# Substitutions in a minibinder against isochorismatase domain-containing protein 1

The target is bacterial isochorismatase domain-containing protein 1.

Target sequence: MIGRDTTTLVVVDVQEGFRSYDTFDEVARQCGRLVEGARILEVPAIATEQYPKGLKHTAPEVGLDGEPVVEKTVFSAVRADGFDVTTPQALVCGIEAHVCVAQTVLDLLDRGVEVQVAVDATGSRHAVDKEVGLRRLERAGATLTTVEAALLELCERAGTPEFKAVQKVIL

Starting binder sequence: MSEKEELIERAIEDGSLGSFIFTALVFEDIDDEELFERFIDRYLEAALREKERRERRRRRRRRRRR

This is the structural model for those sequences.
């Protein structure tokens, strides 16, 4: 299970340049729920942007507000200058499930990081690429989860102020 | 059609992230700002037009089923 004190949220390349993907609006909204939930729970978050000169910047639905953003042209965020995950666990979301997300997850797993992927907060241009990409990651040792499941797992218990705040995010 | 214009058309037809990034970096590397901006604008515009066409076809099919 992931824990608040041991997890980093990694938001991969949720950029306006991907807005034309059929699932983009929903993926960006779900990433925004993760970012807000992480902020409430004091879980550190880091975002990446693939070649923002071309793909533009992180969509406003994600709701970044002071979280670090690493610009890159490598596909794996782990290989980007300025990217660092020092926690033993990572929760990963973003675009594309089979490219930057996949290579980031595989590199984190190779470093011995425990990785969860929020599947409702990931996307690809084509549904088959997402499906096969996520299956590859699960076979490699990542845990597939959802936004609601991940945020409630980080909360651990009901009835706390942070649970009430997170409950508003997931509704 | 110049070789540079052929690269633009191929990247638009392919539509993959890798093709987009490769082509954008080629135009940036040769320091041709007009072609760089033209490529970016054309690629993003074509992608959004295709999304609009898909949404229009889906509405027409729903209406005909009624």
């Amino acid at each position: 299970m992931i824990g608040r004190d041991t997890t980093t949220l990694v938001v991969v390349d949720v950029q306006e340049g991907f807005r034309s993907y059929d699932t983009f609006d929903e993926v960006a909204r779900q990433c925004g729920r993760l970012v807000e939930g992480a902020r409430i729970l004091e879980v550190p978050a880091i975002a990446t942007e693939q070649y923002p000169k071309g793909l533009k910047h992180t969509a406003p639905e994600v709701g970044l507000d002071g979280e670090p953003v690493v610009e890159k042209t490598v596909f794996s965020a782990v290989r980007a200058d300025g990217f660092d995950v020092t926690t033993p666990q990572a929760l990963v979301c973003g675009i594309e499930a089979h490219v930057c997300v996949a290579q980031t997850v595989l590199d984190l797993l190779d470093r011995g990081v425990e990785v969860q992927v929020a599947v409702d907060a990931t996307g690809s241009r084509h549904a088959v690429d997402k499906e096969v990409g996520l299956r590859r990651l699960e076979r490699a040792g990542a845990t597939l989860t959802t936004v609601e499941a991940a945020l409630l797992e980080l909360c651990e218990r009901a009835g706390t102020p942070e649970f009430k705040a997170v409950q508003k995010v997931i509704l | 059609m110049s070789e540079k214009e052929e690269l633009i058309e191929r990247a638009i037809e392919d539509g993959s992230l890798g093709s987009f990034i490769f082509t954008a970096l080629v135009f940036e590397d040769i320091d041709d700002e007009e072609l760089f901006e033209r490529f970016i604008d054309r690629y993003l515009e074509a992608a959004l037009r295709e999304k609009e066409r898909r949404e229009r076809r889906r509405r027409r099919r729903r209406r005909r089923r009624r």

All structures and outcomes here are computed rather than measured, and real binding may differ.

## Binder helices 2 and 3 along the target surface

Variant 1. Binder G18, in helix 2, grazes target F75, while R54, in helix 3, hydrogen bonds to the backbone of target S20 and forms a salt bridge with D22. What does G18W/R54I do?

Prediction: Binding is reduced, and the model cannot place the binder reliably. Tryptophan may be too large for a glycine site, and isoleucine cannot make arginine's polar bonds. Either could be responsible.

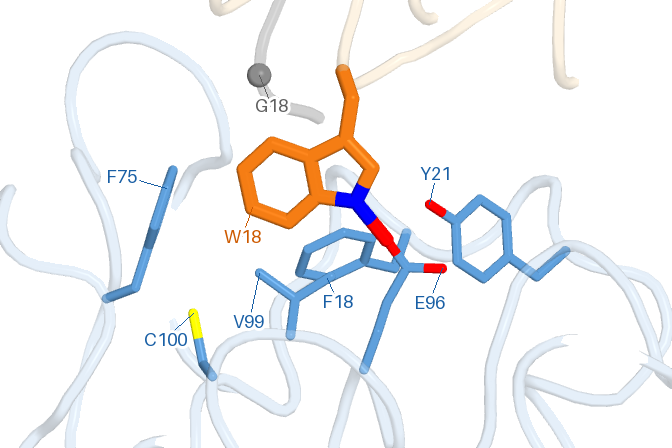
G18W near target F18, Y21 and F75, with the old side chain in gray, the new one in orange and target residues in blue. Throughout, dashed lines are the polar contacts of just the one model drawn; the text counts only contacts that most of the models share.

Variant 2. Binder F20, in helix 2, lies against target G54 and L55. How does F20Q fare?

Prediction: It is a poorer predicted binder, with no dependable docking position. Glutamine probably cannot replace the broad nonpolar face that the ring offers these residues.

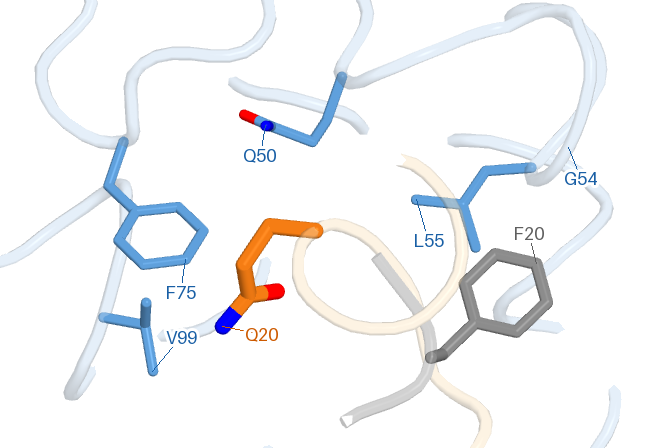
F20Q laid onto the parent's pose, near target G54, L55 and F75.

Variant 3. Binder I40, in helix 3, also rests on target G54. What follows from I40Q?

Prediction: The variant is less likely to bind, by the model, and its placement becomes uncertain. Glycine leaves the target's backbone exposed, and a compact nonpolar group may cover it better than a flexible amide.

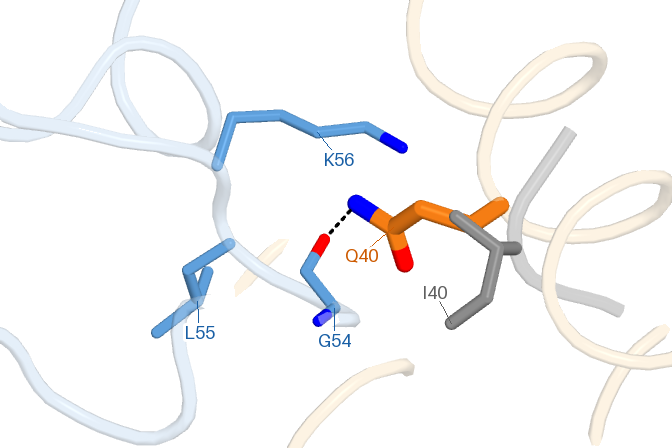
I40Q beside target G54, L55 and K56.

Variant 4. Binder L48, in helix 3, touches target S20, and F20 covers target G54 and L55. What is expected of F20Q/L48N?

Prediction: The pair is expected to hurt, and no reliable complex emerges. Since F20Q does this alone, the result says little about asparagine at 48.

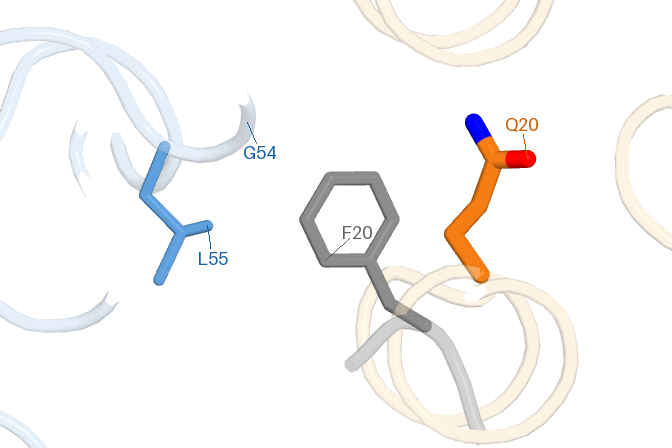
F20Q beside target G54 and L55.

Variant 5. Binder L44, in helix 3, sits against target G17. How does L44H change things?

Prediction: Predicted binding is greatly improved. H44 keeps the G17 contact and adds a hydrogen bond to the backbone of target G54. Elsewhere, binder L17 reaches target L55, and binder K51 bonds to the backbone of target Y21. Histidine's flat ring can cover a surface while its nitrogens make polar bonds, which plausibly anchors helix 3. L44H is carried forward, and this variant becomes the parent sequence for further substitutions.

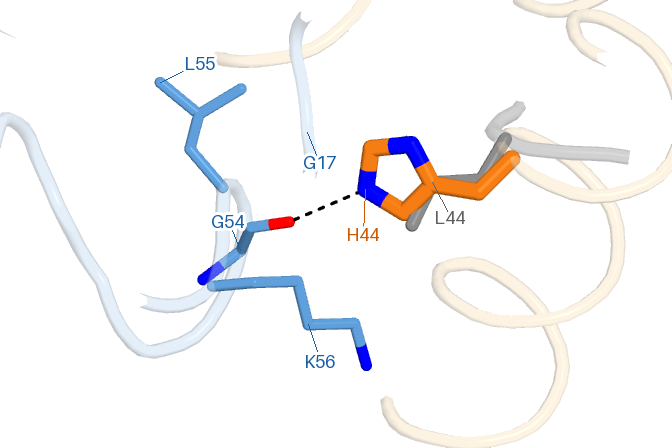
L44H with target G17, G54, L55 and K56.

## The patch around target Y51 and K53

Variant 6. Binder F36, in helix 3, leans on target Y51 and K53. What happens with F36R?

Prediction: Predicted binding is reduced. R36 puts a positive charge close to target K53, so repulsion and the loss of aromatic packing are both likely costs. Binder D41 gains a salt bridge to target K56, but binder L17 leaves target F18 and L55, and binder A24 leaves Y51.

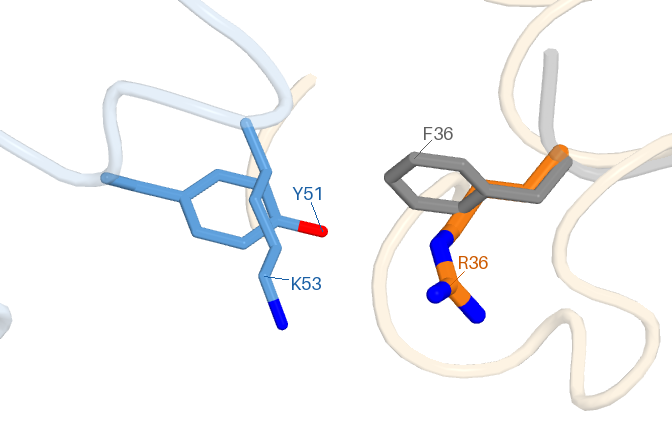
F36R beside target Y51 and K53.

Variant 7. In helix 2, binder L25 touches target Y51, while E28 hydrogen bonds to Y51 and pairs with target K53. What is the effect of L25M/E28Y?

Prediction: This variant is less likely to bind, by the model. Y28 lies against Y51 but makes neither polar bond, M25 finds no lasting partner, and binder L17 loses target F18 and L55. Removing the negative charge is a plausible cause, though the substitutions are not separated here.

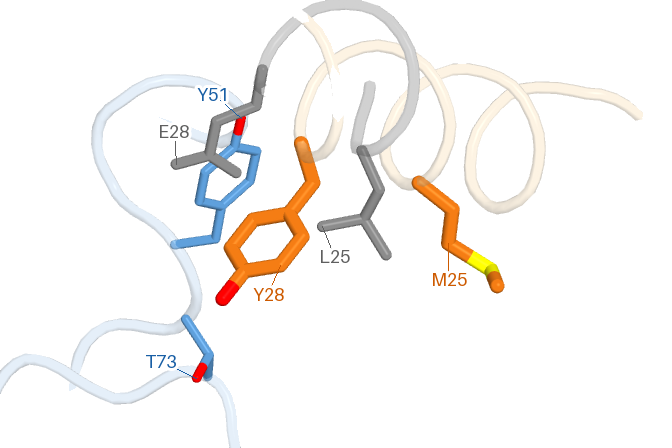
E28Y and L25M near target Y51 and T73, with the parent binder laid onto the new pose.

Variant 8. Binder L25 contacts target Y51. In helix 3, I40 now only skims target K53, G54 and K56, and A47 skims S20. How does L25M/I40V/A47M compare with the parent sequence?

Prediction: It is a better predicted binder. M25 holds the Y51 contact, V40 settles onto G54, and M47 still only brushes S20. The shorter valine may fit more neatly over the glycine, but no single substitution can be credited. All three enter the parent sequence.

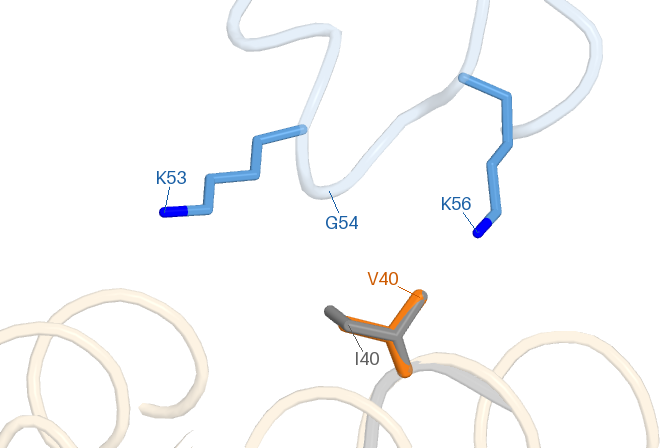
I40V with target K53, G54 and K56.

Variant 9. Binder I21, in helix 2, makes only glancing contact with target Y51, and E55, in helix 3, has no regular target partner. What does I21L/E55R do?

Prediction: The pair is expected to help. L21 nestles against both Y51 and target F75, while R55 stays unengaged. Binder D14 regains a backbone hydrogen bond to target R125, and binder E28 lies closer against Y51. Leucine branches farther from the backbone than isoleucine, which may let it reach both rings, although the charge reversal at 55 could also contribute. Both substitutions are kept in the parent sequence.

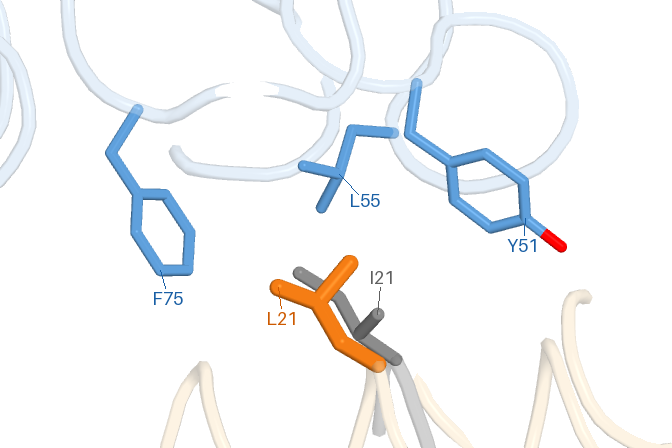
I21L among target Y51, L55 and F75.

Variant 10. Binder E28 touches target Y51 and K53, with a hydrogen bond to the tyrosine and a salt bridge to the lysine. What comes of E28D?

Prediction: Predicted binding is essentially unchanged. D28 packs less against Y51 but keeps both polar bonds, and binder M25 picks up target T73. The carboxylate seems to matter more than side-chain length. The parent sequence retains E28.

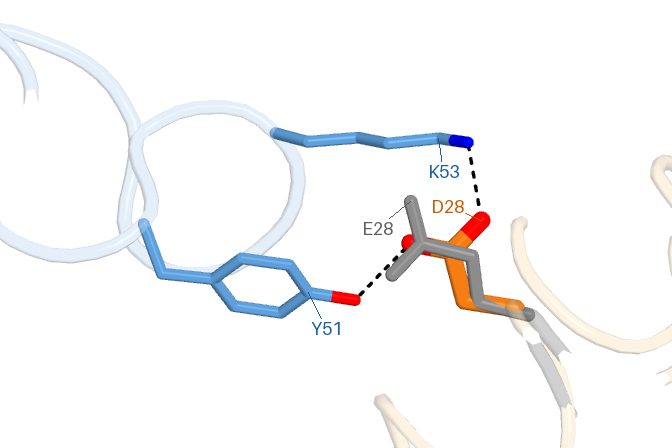
E28D beside target Y51 and K53.

Variant 11. Binder L21 sits against target Y51 and F75, while R55 has no stable contact. How does L21K/R55M fare?

Prediction: The variant is much less likely to bind, by the model. M55 reaches target D22, but K21 holds neither aromatic ring, and binder L17 loses target F18 and L55. A charged amine at a nonpolar site is the likelier problem, though the substitution at 55 may share the blame.

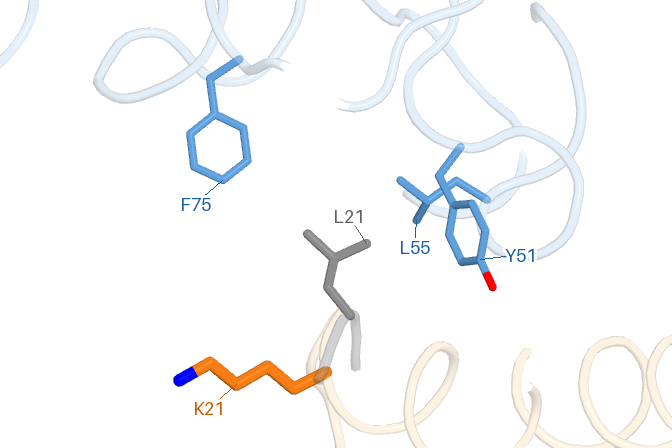
L21K near target Y51, L55 and F75.

Variant 12. Binder I8 in helix 1 and E33 in helix 3 have no lasting target contacts, whereas E28 bonds to target Y51 and K53. What is expected of I8A/E28D/E33D?

Prediction: It is about as likely to bind as the parent sequence, by the model. D28 again preserves the hydrogen bond and salt bridge, and A8 and D33 remain out of contact. Binder M25 gains target T73, while binder A24 loses Y51. These substitutions appear tolerated together, but none is carried forward.

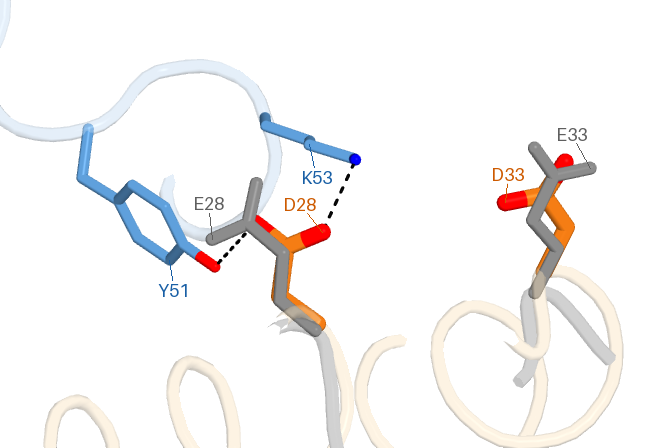
E28D and E33D, shown with target Y51 and K53.

## Across the interface, from target D22 to K53

Variant 13. Binder R54 hydrogen bonds to the backbone of target S20 and pairs with target D22. What does R54T do?

Prediction: It is expected to hurt. T54 makes no consistent contact, probably because it lacks both the reach and the positive charge that this target loop accommodates. This suggests that R54I could have contributed to the outcome of variant 1.

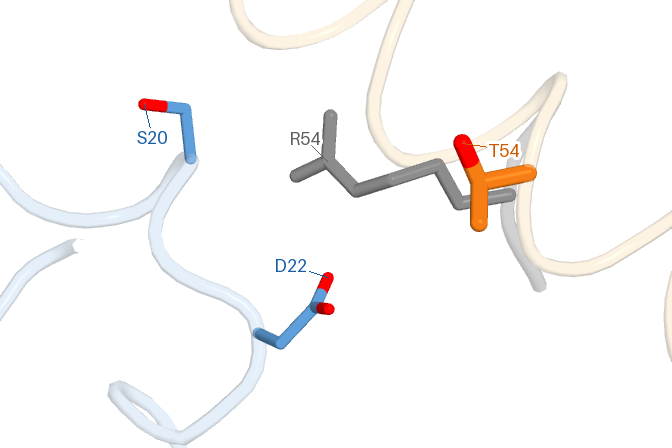
R54T near target S20 and D22.

Variant 14. In helix 2, binder L17 contacts target F18 and L55, and F20 contacts target G54 and L55. What follows from L17Y/F20P?

Prediction: Predicted binding is sharply reduced. Y17 has no firm partner, and P20 touches target Y21 instead. Binder A24 moves onto G54 and L55, while binder L21 and M25 both leave target Y51. Proline removes the aromatic ring and cannot donate a helical backbone hydrogen bond, so it may distort helix 2. The tyrosine's share cannot be read from this pair.

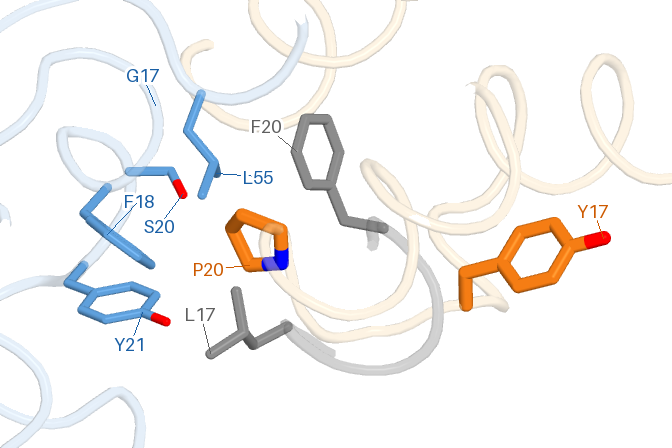
F20P and L17Y near target F18, Y21 and L55, with the parent binder laid onto the new pose.

Variant 15. Binder E28 supplies the hydrogen bond to target Y51 and the salt bridge to target K53. What is the effect of E28Q?

Prediction: This is a far poorer predicted binder. Q28 loses touch with the target and the binder shifts, pulling its L17 off target F18 and L55. Binder S16 and S19 form new hydrogen bonds, evidently without compensating. Glutamine is close to glutamate in shape but neutral. Together with the tolerance of aspartate and the decline in the tyrosine variant, this points to negative charge as the requirement.

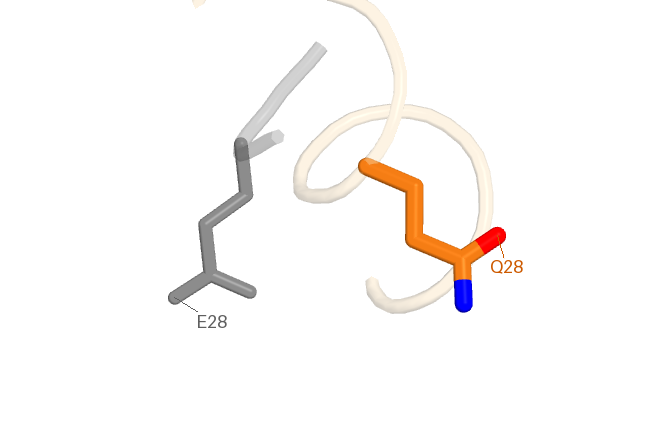
E28Q, with the parent binder laid onto the new pose and no target residue near enough to draw.

Variant 16. Binder V40 rests on target G54. How does V40G fare?

Prediction: Predicted binding falls steeply, and the model no longer settles on a trustworthy arrangement. Glycine leaves nothing to cover G54 and may also loosen helix 3. With I40Q in mind, the position seems to need a modest nonpolar side chain.

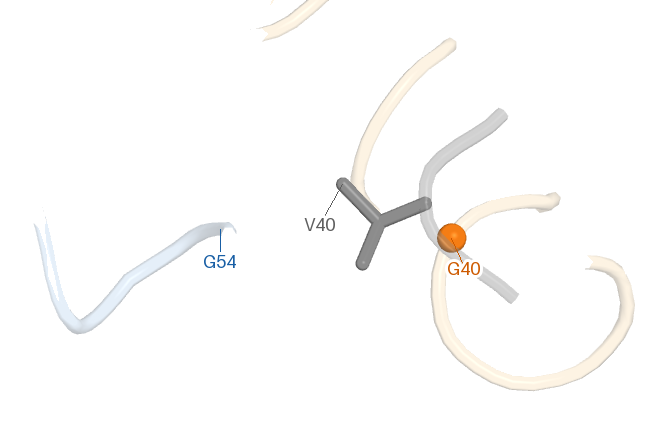
V40G opposite target G54.

Variant 17. Binder L17 lies against target F18 and L55. What happens with L17Y alone?

Prediction: The variant is less likely to bind, by the model. Y17 keeps both contacts, while binder E28 loses its packing against target K53. The larger ring may nudge helix 2, but the contacts do not clearly explain the decline. The larger drop in variant 14 suggests that F20P added a cost of its own.

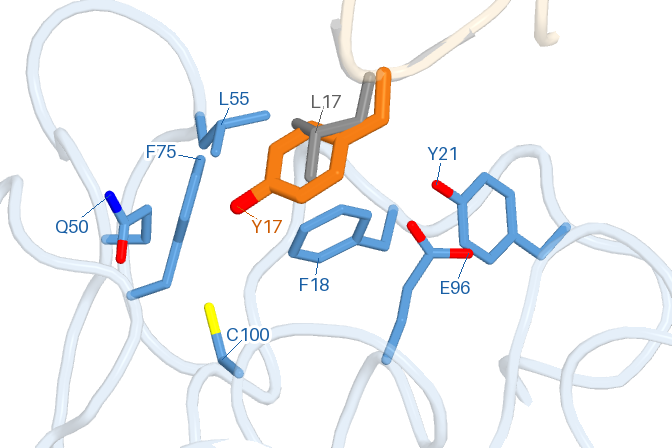
L17Y among target F18, Y21, L55 and F75.

## What the target wants from a binder

The best design is variant 9, which carries I21L/L25M/I40V/L44H/A47M/E55R and is a far better predicted binder than the starting sequence.

Final binder sequence: MSEKEELIERAIEDGSLGSFLFTAMVFEDIDDEELFERFVDRYHEAMLREKERRRRRRRRRRRRRR

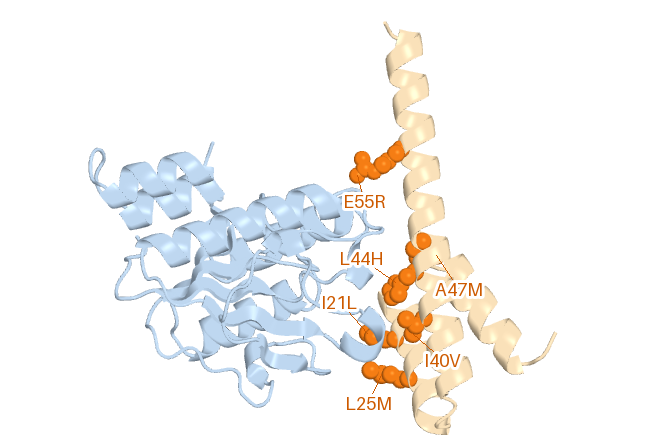
The final complex, with the target in pale blue, the binder in pale orange and side chains that differ from the start as orange spheres.

The predictions favor a nonpolar face on binder helix 2: leucine at 17 against target F18 and L55, phenylalanine at 20 over G54 and L55, and leucine at 21 against Y51 and F75. Binder A24, M25 and F36 surround target Y51, and a compact nonpolar residue at binder position 40 covers G54. The support for L21, M25 and V40 comes from combined substitutions.

They also favor well-placed polar groups. Histidine at binder position 44, the only substitution shown to help by itself, bonds to the backbone of target G54. Binder position 28 calls for glutamate or aspartate to engage target Y51 and K53, and position 54 for arginine to engage S20 and D22. In the final model, binder K51 and R58 also pair with target D25 and D22, respectively, and the backbone of binder D14 and G15 bonds to target R125, though these positions are untested.

The model disfavors a neutral residue at binder position 28, arginine at 36 beside target K53, glutamine at 20 or 40, glycine at 40, tyrosine at 17 and threonine at 54. Tryptophan at 18, proline at 20 and lysine at 21 also look best avoided, although each appears only alongside another substitution.